# A nanobody against a SAR86 C-type lysozyme inhibitor domain protein

The surface covered by this nanobody was a stretch of β-strands and neighbouring loops on a C-type lysozyme inhibitor domain-containing protein from the SAR86 cluster. Every structure and every effect on binding described here was computed by a predictive model, and none was measured.

Target sequence, possibly one domain of the protein: MKIKLLTLMVSTPFFINATEIICAGQGNQGELIAIELNYFEAKKEVQIDDMLYPIQIDNKFAIAWSNTADGVDFVNILSKINGSLQVIMNDEEGNQNLRASLQCVEAKKALF

Starting nanobody (VHH): EVQLVESGGGLVQAGGSLRLSCVASGITNLSVFMAWYRQPPGNERDWVATIYNDLIDYADSVKGRFTVSRDNAKNTLYLQMNSLEPEDTATYYCWDFVRQIWGQGTLVTVSS

Folding the sequences together gives this model.
Amino acid sequence: MKIKLLTLMVSTPFFINATEIICAGQGNQGELIAIELNYFEAKKEVQIDDMLYPIQIDNKFAIAWSNTADGVDFVNILSKINGSLQVIMNDEEGNQNLRASLQCVEAKKALF
Amino acid sequence: EVQLVESGGGLVQAGGSLRLSCVASGITNLSVFMAWYRQPPGNERDWVATIYNDLIDYADSVKGRFTVSRDNAKNTLYLQMNSLEPEDTATYYCWDFVRQIWGQGTLVTVSS
Repeated sequence: MKIKLLTLMVSTPFFINATEIICAGQGNQGELIAIELNYFEAKKEVQIDDMLYPIQIDNKFAIAWSNTADGVDFVNILSKINGSLQVIMNDEEGNQNLRASLQCVEAKKALF
Repeated sequence: EVQLVESGGGLVQAGGSLRLSCVASGITNLSVFMAWYRQPPGNERDWVATIYNDLIDYADSVKGRFTVSRDNAKNTLYLQMNSLEPEDTATYYCWDFVRQIWGQGTLVTVSS
């Protein structure tokens, strides 16, 4: 009987690298909006607050995902080229309304 | 009542070419973020190409053979498929990411 030496690997913690991103700007009513998100590239997920959203598009130009809040459907397009985050609402008639256009930066470049 | 309708599929010999069309109705403009997907028989949908504004990205398996273009006057997204291989046999779908809608699909069969 061949004994496989299955080395019981000591469970090493898997560090899932996240890119912390801070976005800020104005919504379509002039209100100030700030969003802190974590981009998990390997898992293809975006975390905002306690919510995880699967990334539907992740290419060399952008990451994009969708969500529903208060019965309203949103799509979110974060440009890798210029750092803009466009938040778009769709109404029931198929009209697209820009909810917010935010500017984003990676948080690891903070002065402190 | 926004709809995407694909057309142009059919039977073609390996090495041949087809052009698929995706016509958007019920709207005046194509969305800034659209894609082509395909579903080979008995398999999951696979990404083919994405267009974001004027930026286009392709799956490695089709790069150099497939070309995406749009005609805004006709509300039409195109997929030009050249040097077709039997592995390109699939139902091809147009996807409007911003509106979160799919077309009905058009079948492409590439015979050897």

Residues were numbered sequentially along each chain, without an antibody numbering scheme. Each trial mutated the current lead and was compared with it. The first lead was the starting design, which the model could not place on the target with confidence.

## The three CDR loops

Trial 1 combined Tyr52Thr in CDR2 with Val98Gly in CDR3. With no reliable starting pose, neither old residue had known partners. The variant was predicted to bind worse and was dropped. Its placement was also uncertain, so contacts offered no explanation, although both mutations removed nonpolar surface.

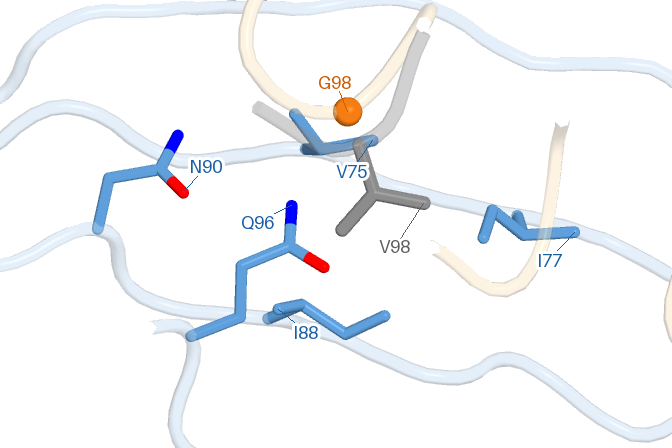
Val98Gly near target Val75, Ile77, Ile88, Asn90 and Gln96, with the old side chain in gray, the new one in orange and the target's residues in blue. These views use one predicted model apiece and draw its polar contacts as dashes; some don't hold up in repeat predictions, and the text doesn't count them.

Trial 2 made two CDR2 mutations, Thr50Ile and Asp57Tyr, again at positions without known contacts. The pair scored below the current lead and was set aside. No dependable pose emerged, and the loss could not be assigned to either mutation.

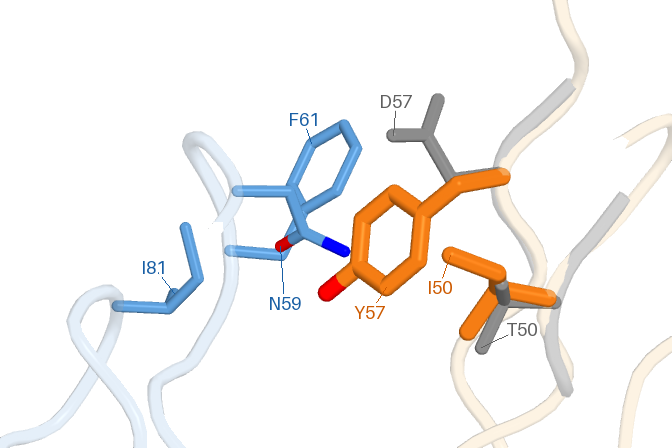
Asp57Tyr and Thr50Ile near target Asn59, Phe61 and Ile81, with the old binder laid onto the new pose.

Trial 3 introduced Arg99Tyr in CDR3, where the arginine's partners were likewise unknown. Predicted binding was about unchanged, and arginine stayed. The tyrosine lay against target Gly94 and Gln96, but this contact apparently brought no net benefit.

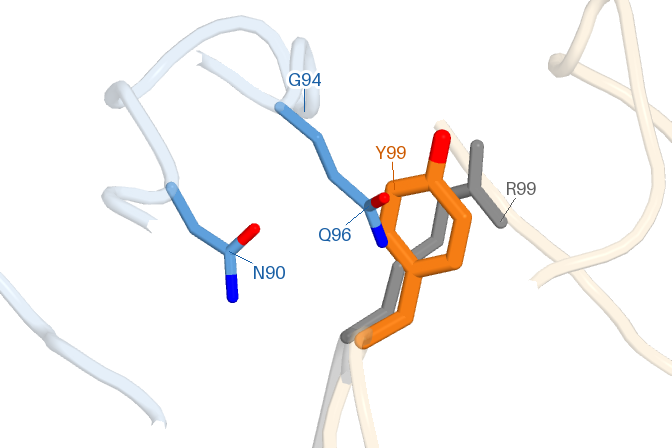
Arg99Tyr with target Asn90, Gly94 and Gln96.

Trial 4 added a hydroxyl in CDR1 through Phe33Tyr. The phenylalanine had no assignable contacts. This variant was predicted to bind far better and became the current lead. It adopted a defined pose, with Tyr33 resting on target Ile57 and hydrogen bonding to target Asn59. The hydroxyl probably fixed the ring's position by giving it a polar partner beside a hydrophobic one.

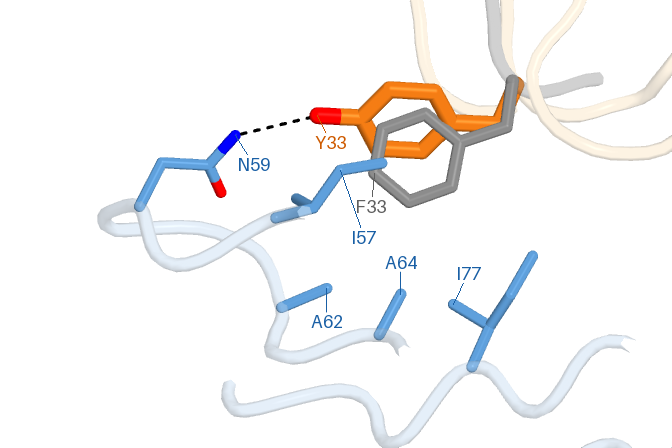
Phe33Tyr with target Ile57, Asn59, Ala62, Ala64 and Ile77.

## The strand face and its rim

Trial 5 paired Ser31Thr in CDR1 with Tyr52Arg. Ser31 had hydrogen bonded to target Gln96, while Tyr52 had covered target Phe61, Ala62, Ile77 and Ser79. The combination was predicted to impair binding severely and was discarded. The model could no longer place the nanobody reliably. A charge on that mostly nonpolar patch was a plausible cause, but this trial could not separate the two mutations.

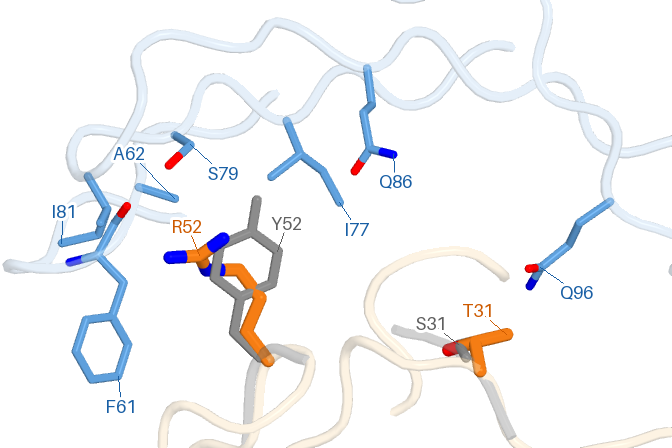
Tyr52Arg and Ser31Thr near target Phe61, Ala62, Ile77, Ser79, Ile81, Gln86 and Gln96, with the variant laid onto the earlier design's pose.

Trial 6 brought together Ile56Leu in CDR2 and Phe97Tyr in CDR3. Ile56 had only grazed target Phe61, whereas Phe97 had packed against target Gln56, Ile57, Ala64, Trp65, Val75 and Ile77. The variant was superior by the score, and both mutations were carried forward in the current lead.

Leu56 remained marginal. Tyr97 kept most of the ring's packing and added hydrogen bonds to target Gln56 and the backbone of target Trp65, while the nanobody's Gln100 lost its own bond to that glutamine. The new hydroxyl seemed the likelier source of the gain, though neither mutation was tested alone.

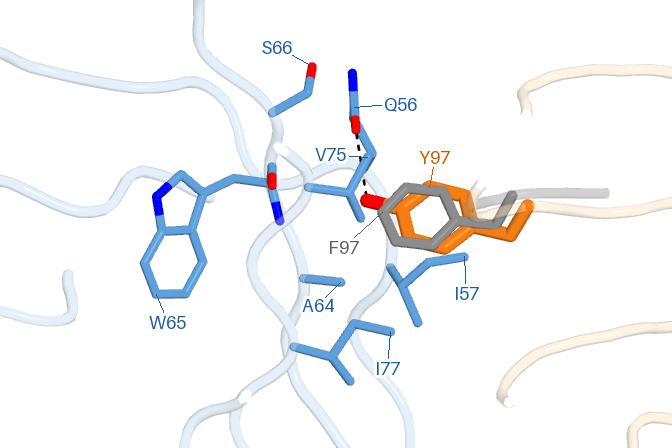
Phe97Tyr with target Gln56, Ile57, Ala64, Trp65, Ser66, Val75 and Ile77.

In trial 7, Tyr52Val replaced the ring lying across target Phe61, Ala62, Ile77 and Ser79. The result was predicted to bind more weakly, so tyrosine stayed. Val52 made only a glancing contact with target Phe61, and a new hydrogen bond from the nanobody's Asn53 to target Gln86 did not make up the difference. Valine was probably too short to span the patch.

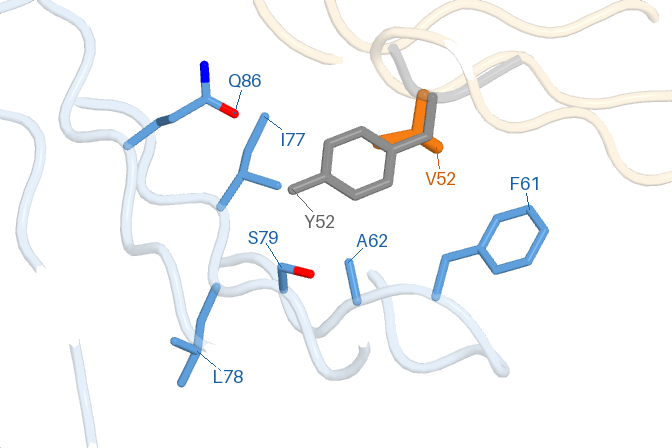
Tyr52Val with target Phe61, Ala62, Ile77, Leu78, Ser79 and Gln86.

Trial 8 tested Tyr33Val, at the residue that touched target Ile57 and bonded to target Asn59. It scored far below the current lead and was not kept. Valine still reached the isoleucine but could not form the hydrogen bond. Elsewhere, the nanobody's Val2 left target Gly94, and its Asp57 lost both packing and a salt bridge with target Lys60. These wider losses suggested that Tyr33 helped set the angle of the whole nanobody.

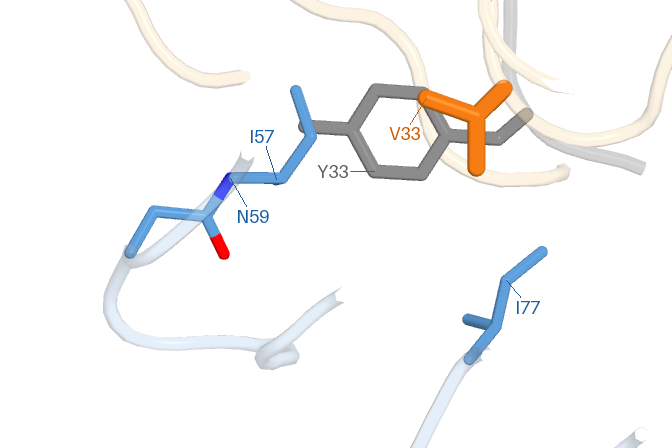
Tyr33Val with target Ile57, Asn59 and Ile77.

Trial 9 enlarged two valines, with Val32Ile in CDR1 and Val98Phe in CDR3. Val32 had brushed target Ile77, Gln86 and Ile88. Val98 had packed against target Val75, Ile88 and Gln96, its backbone bonding to target Asn90. The pair was predicted to bind much worse and was dropped.

Ile32 only brushed target Gln86, while Phe98 kept the valine's contacts and added target Ile77. The nanobody's Tyr33 also gained contact with that isoleucine, but Tyr97 lost it. The extra bulk may have disturbed the fit around target Ile77, though neither mutation could be blamed individually.

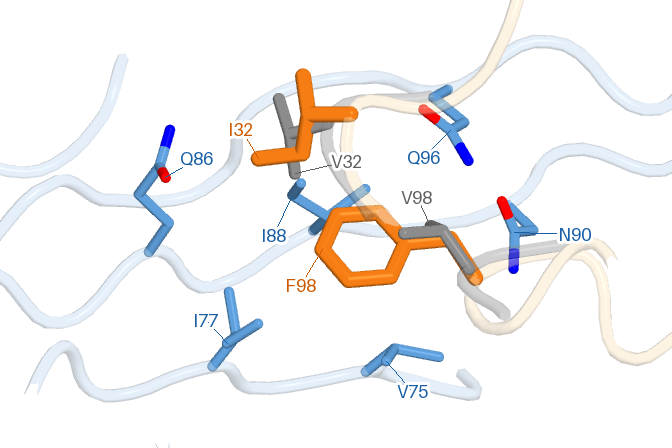
Val98Phe and Val32Ile with target Val75, Ile77, Gln86, Ile88, Asn90 and Gln96.

## CDR3 at the patch around target Ala64

Trial 10 made the mutation Tyr97Arg. The tyrosine had sat among target Gln56, Ile57, Ala64, Val75 and Ile77, with hydrogen bonds to target Gln56 and the Trp65 backbone. Arginine was greatly inferior by the score and was rejected. The pose became unreliable. Although arginine can donate hydrogen bonds, its charge was probably costly to bury among aliphatic side chains.

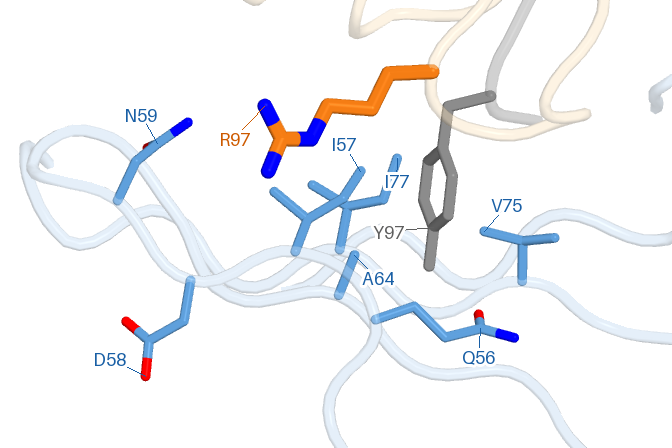
Tyr97Arg with target Gln56, Ile57, Asp58, Asn59, Ala64, Val75 and Ile77.

Trial 11 exchanged the same ring, with its packing and two hydrogen bonds, for a flexible nonpolar chain through Tyr97Met. This was predicted to impair binding, and the current lead stood. Met97 still covered target Ile57, Ala64, Val75 and Ile77, but lost both hydrogen bonds and the contact with target Gln56. It appeared to satisfy the hydrophobic part of the site while leaving the polar edge unmet.

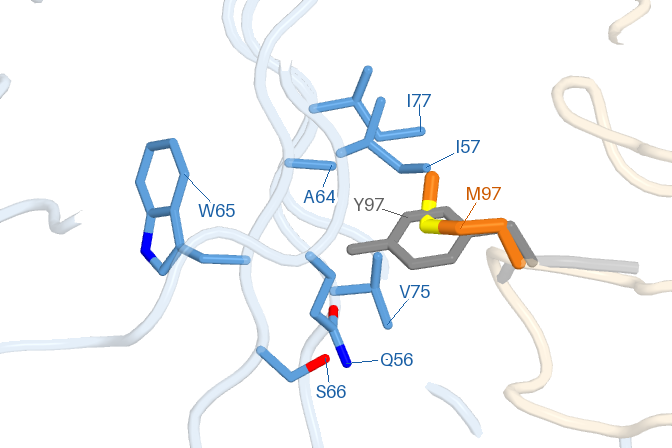
Tyr97Met with target Gln56, Ile57, Ala64, Trp65, Ser66, Val75 and Ile77.

## The loop around target Phe61 and the adjoining strands

Trial 12 placed Leu55Asn in CDR2, where leucine had leaned on target Phe61. The variant scored about level with the current lead, which kept its leucine. Asn55 touched target Phe61 and Ile81, while the nanobody's Tyr52 lost contact with target Ala62. Tolerance of a polar residue suggested that this position depended little on hydrophobic burial.

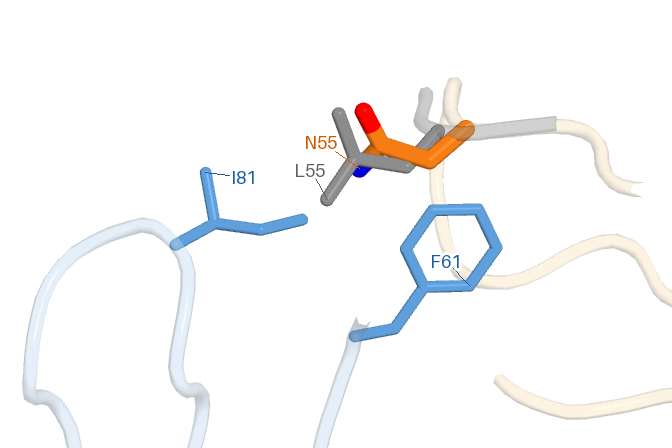
Leu55Asn with target Phe61 and Ile81.

Trial 13 combined Leu55Val, at that contact with target Phe61, and Tyr97Leu, at the ring bonded to target Gln56 and Trp65. The variant was predicted to bind far more weakly and was discarded. Val55 touched target Phe61 and Ile81. Leu97 reached only target Ile57 and Ile77 and made no hydrogen bonds, although the nanobody's Gln100 gained bonds to target Gln56 and Ser66. Given the earlier single mutations, the poorly filled site at position 97 was the likelier cause, but it was not isolated.

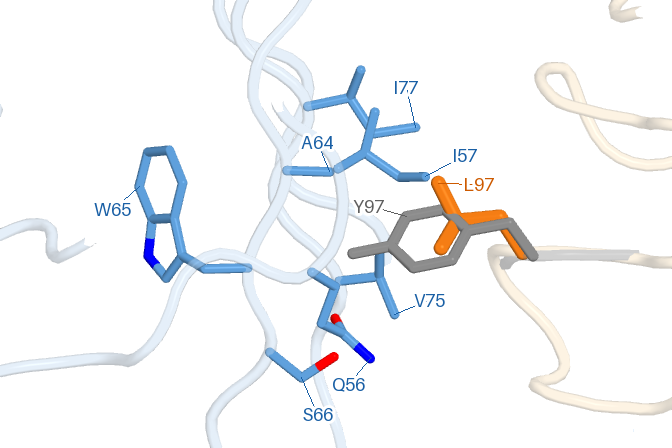
Tyr97Leu with target Gln56, Ile57, Ala64, Trp65, Ser66, Val75 and Ile77.

## CDR1 and CDR2 across the sheet

In trial 14, Ser31Asp put a charge on the residue that hydrogen bonded to target Gln96. The model predicted worse binding, and serine was retained. Asp31 kept the bond, and the only contact lost was between the nanobody's Val2 and target Gly94. The contacts explained little here, though partly shielding a carboxylate from water may have carried a cost.

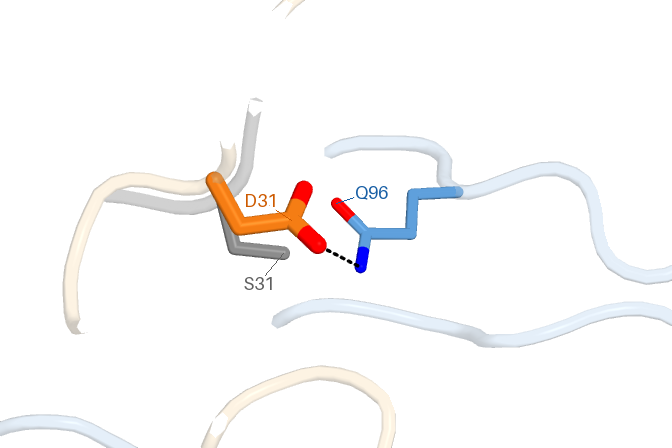
Ser31Asp with target Gln96.

Trial 15 tried Tyr52Asn, putting a small amide where the ring had covered target Phe61, Ala62, Ile77 and Ser79. It scored well below the current lead, a large loss, and was dropped. No trustworthy pose remained. Asparagine presumably lacked both the reach of tyrosine and the nonpolar character that valine had preserved.

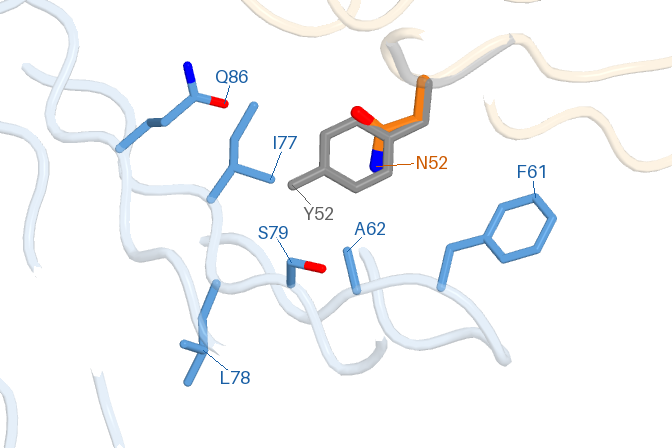
Tyr52Asn near target Phe61, Ala62, Ile77, Leu78, Ser79 and Gln86, with the variant laid onto the earlier design's pose.

Trial 16 used Tyr33Trp to enlarge the ring that met target Ile57 and Asn59. The mutation was predicted to impair binding greatly and was not adopted. The nanobody's placement became uncertain. Tryptophan is aromatic and can donate a hydrogen bond, but its wider ring and differently positioned donor probably could not reproduce tyrosine's geometry.

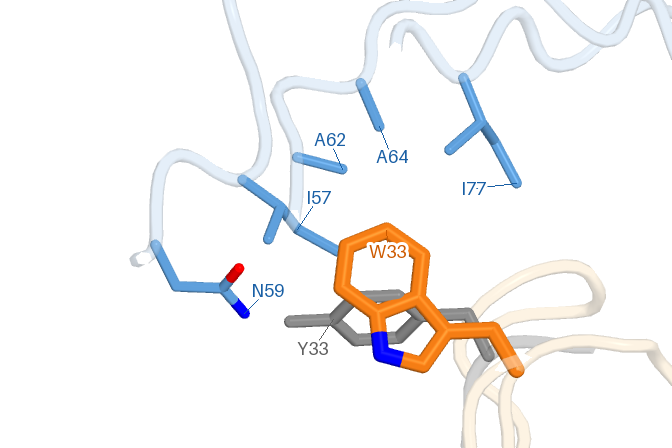
Tyr33Trp with target Ile57, Asn59, Ala62, Ala64 and Ile77.

Trial 17 applied Tyr52Arg alone, again replacing the ring over target Phe61, Ala62, Ile77 and Ser79. By the score it was far inferior, and the current lead was unchanged. As in trial 5, the model found no reliable pose, so arginine could produce this result without Ser31Thr. Length was apparently no substitute for a flat, uncharged surface.

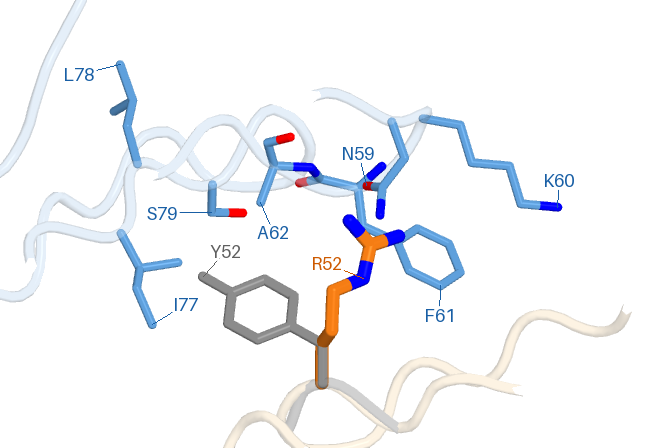
Tyr52Arg near target Asn59, Lys60, Phe61, Ala62, Ile77, Leu78 and Ser79, with the variant laid onto the earlier design's pose.

Trial 18 introduced Tyr33Thr, a shorter hydroxyl-bearing residue, at the contact with target Ile57 and Asn59. This variant was predicted to bind far worse and was set aside. It could not be placed with confidence. Taken with phenylalanine, valine and tryptophan, the result suggested that the site needed a hydroxyl held at the distance that tyrosine's ring provides.

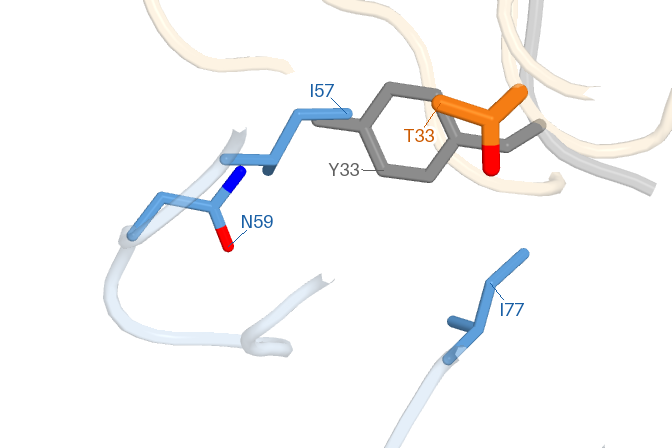
Tyr33Thr with target Ile57, Asn59 and Ile77.

## The resulting design

The best design came from trial 6 and carried Phe33Tyr, Ile56Leu and Phe97Tyr. It was predicted to bind far better than the starting nanobody, with moderate confidence in the modelled interface.

Final nanobody: EVQLVESGGGLVQAGGSLRLSCVASGITNLSVYMAWYRQPPGNERDWVATIYNDLLDYADSVKGRFTVSRDNAKNTLYLQMNSLEPEDTATYYCWDYVRQIWGQGTLVTVSS

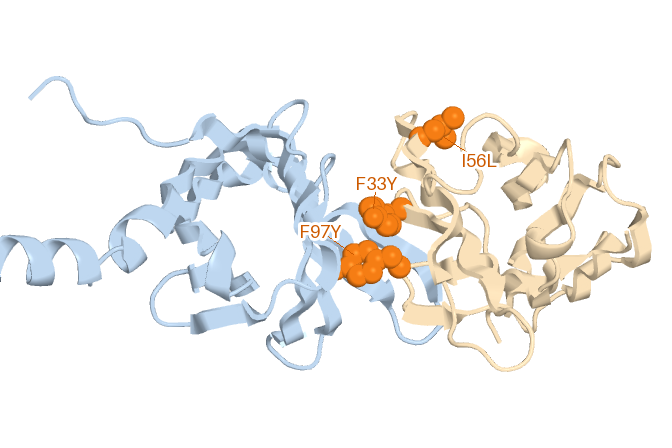
The whole final complex, with the target in pale blue, the binder in pale orange and the side chains that differ from the start as orange spheres.

## What the target wanted from a binder

The predictions favored three nanobody tyrosines, one from each CDR, on a largely hydrophobic face with polar edges. Tyr33 packed against target Ile57 and bonded to target Asn59. Tyr52 spread over target Phe61, Ala62, Ile77 and Ser79, where a broad, uncharged ring seemed to matter. Tyr97 covered target Ile57, Ala64, Val75 and Ile77 while bonding to target Gln56 and the Trp65 backbone.

Around them, the predictions preferred neutral Ser31 to aspartate beside target Gln96, and tolerated either leucine or asparagine at position 55. The nanobody's Val98 lay against target Val75 and Ile88, and its Asp57 formed a salt bridge with target Lys60, but neither was mutated alone. Framework Val2 and CDR3 residues Trp95 and Arg99 added further contacts whose value was not established.

The predictions argued against shortening any of the three tyrosines, placing arginine at positions 52 or 97, widening position 33 to tryptophan, or enlarging positions 32 and 98 together. They favored rings that covered the nonpolar surface and, at positions 33 and 97, carried a hydroxyl to a polar partner at its edge.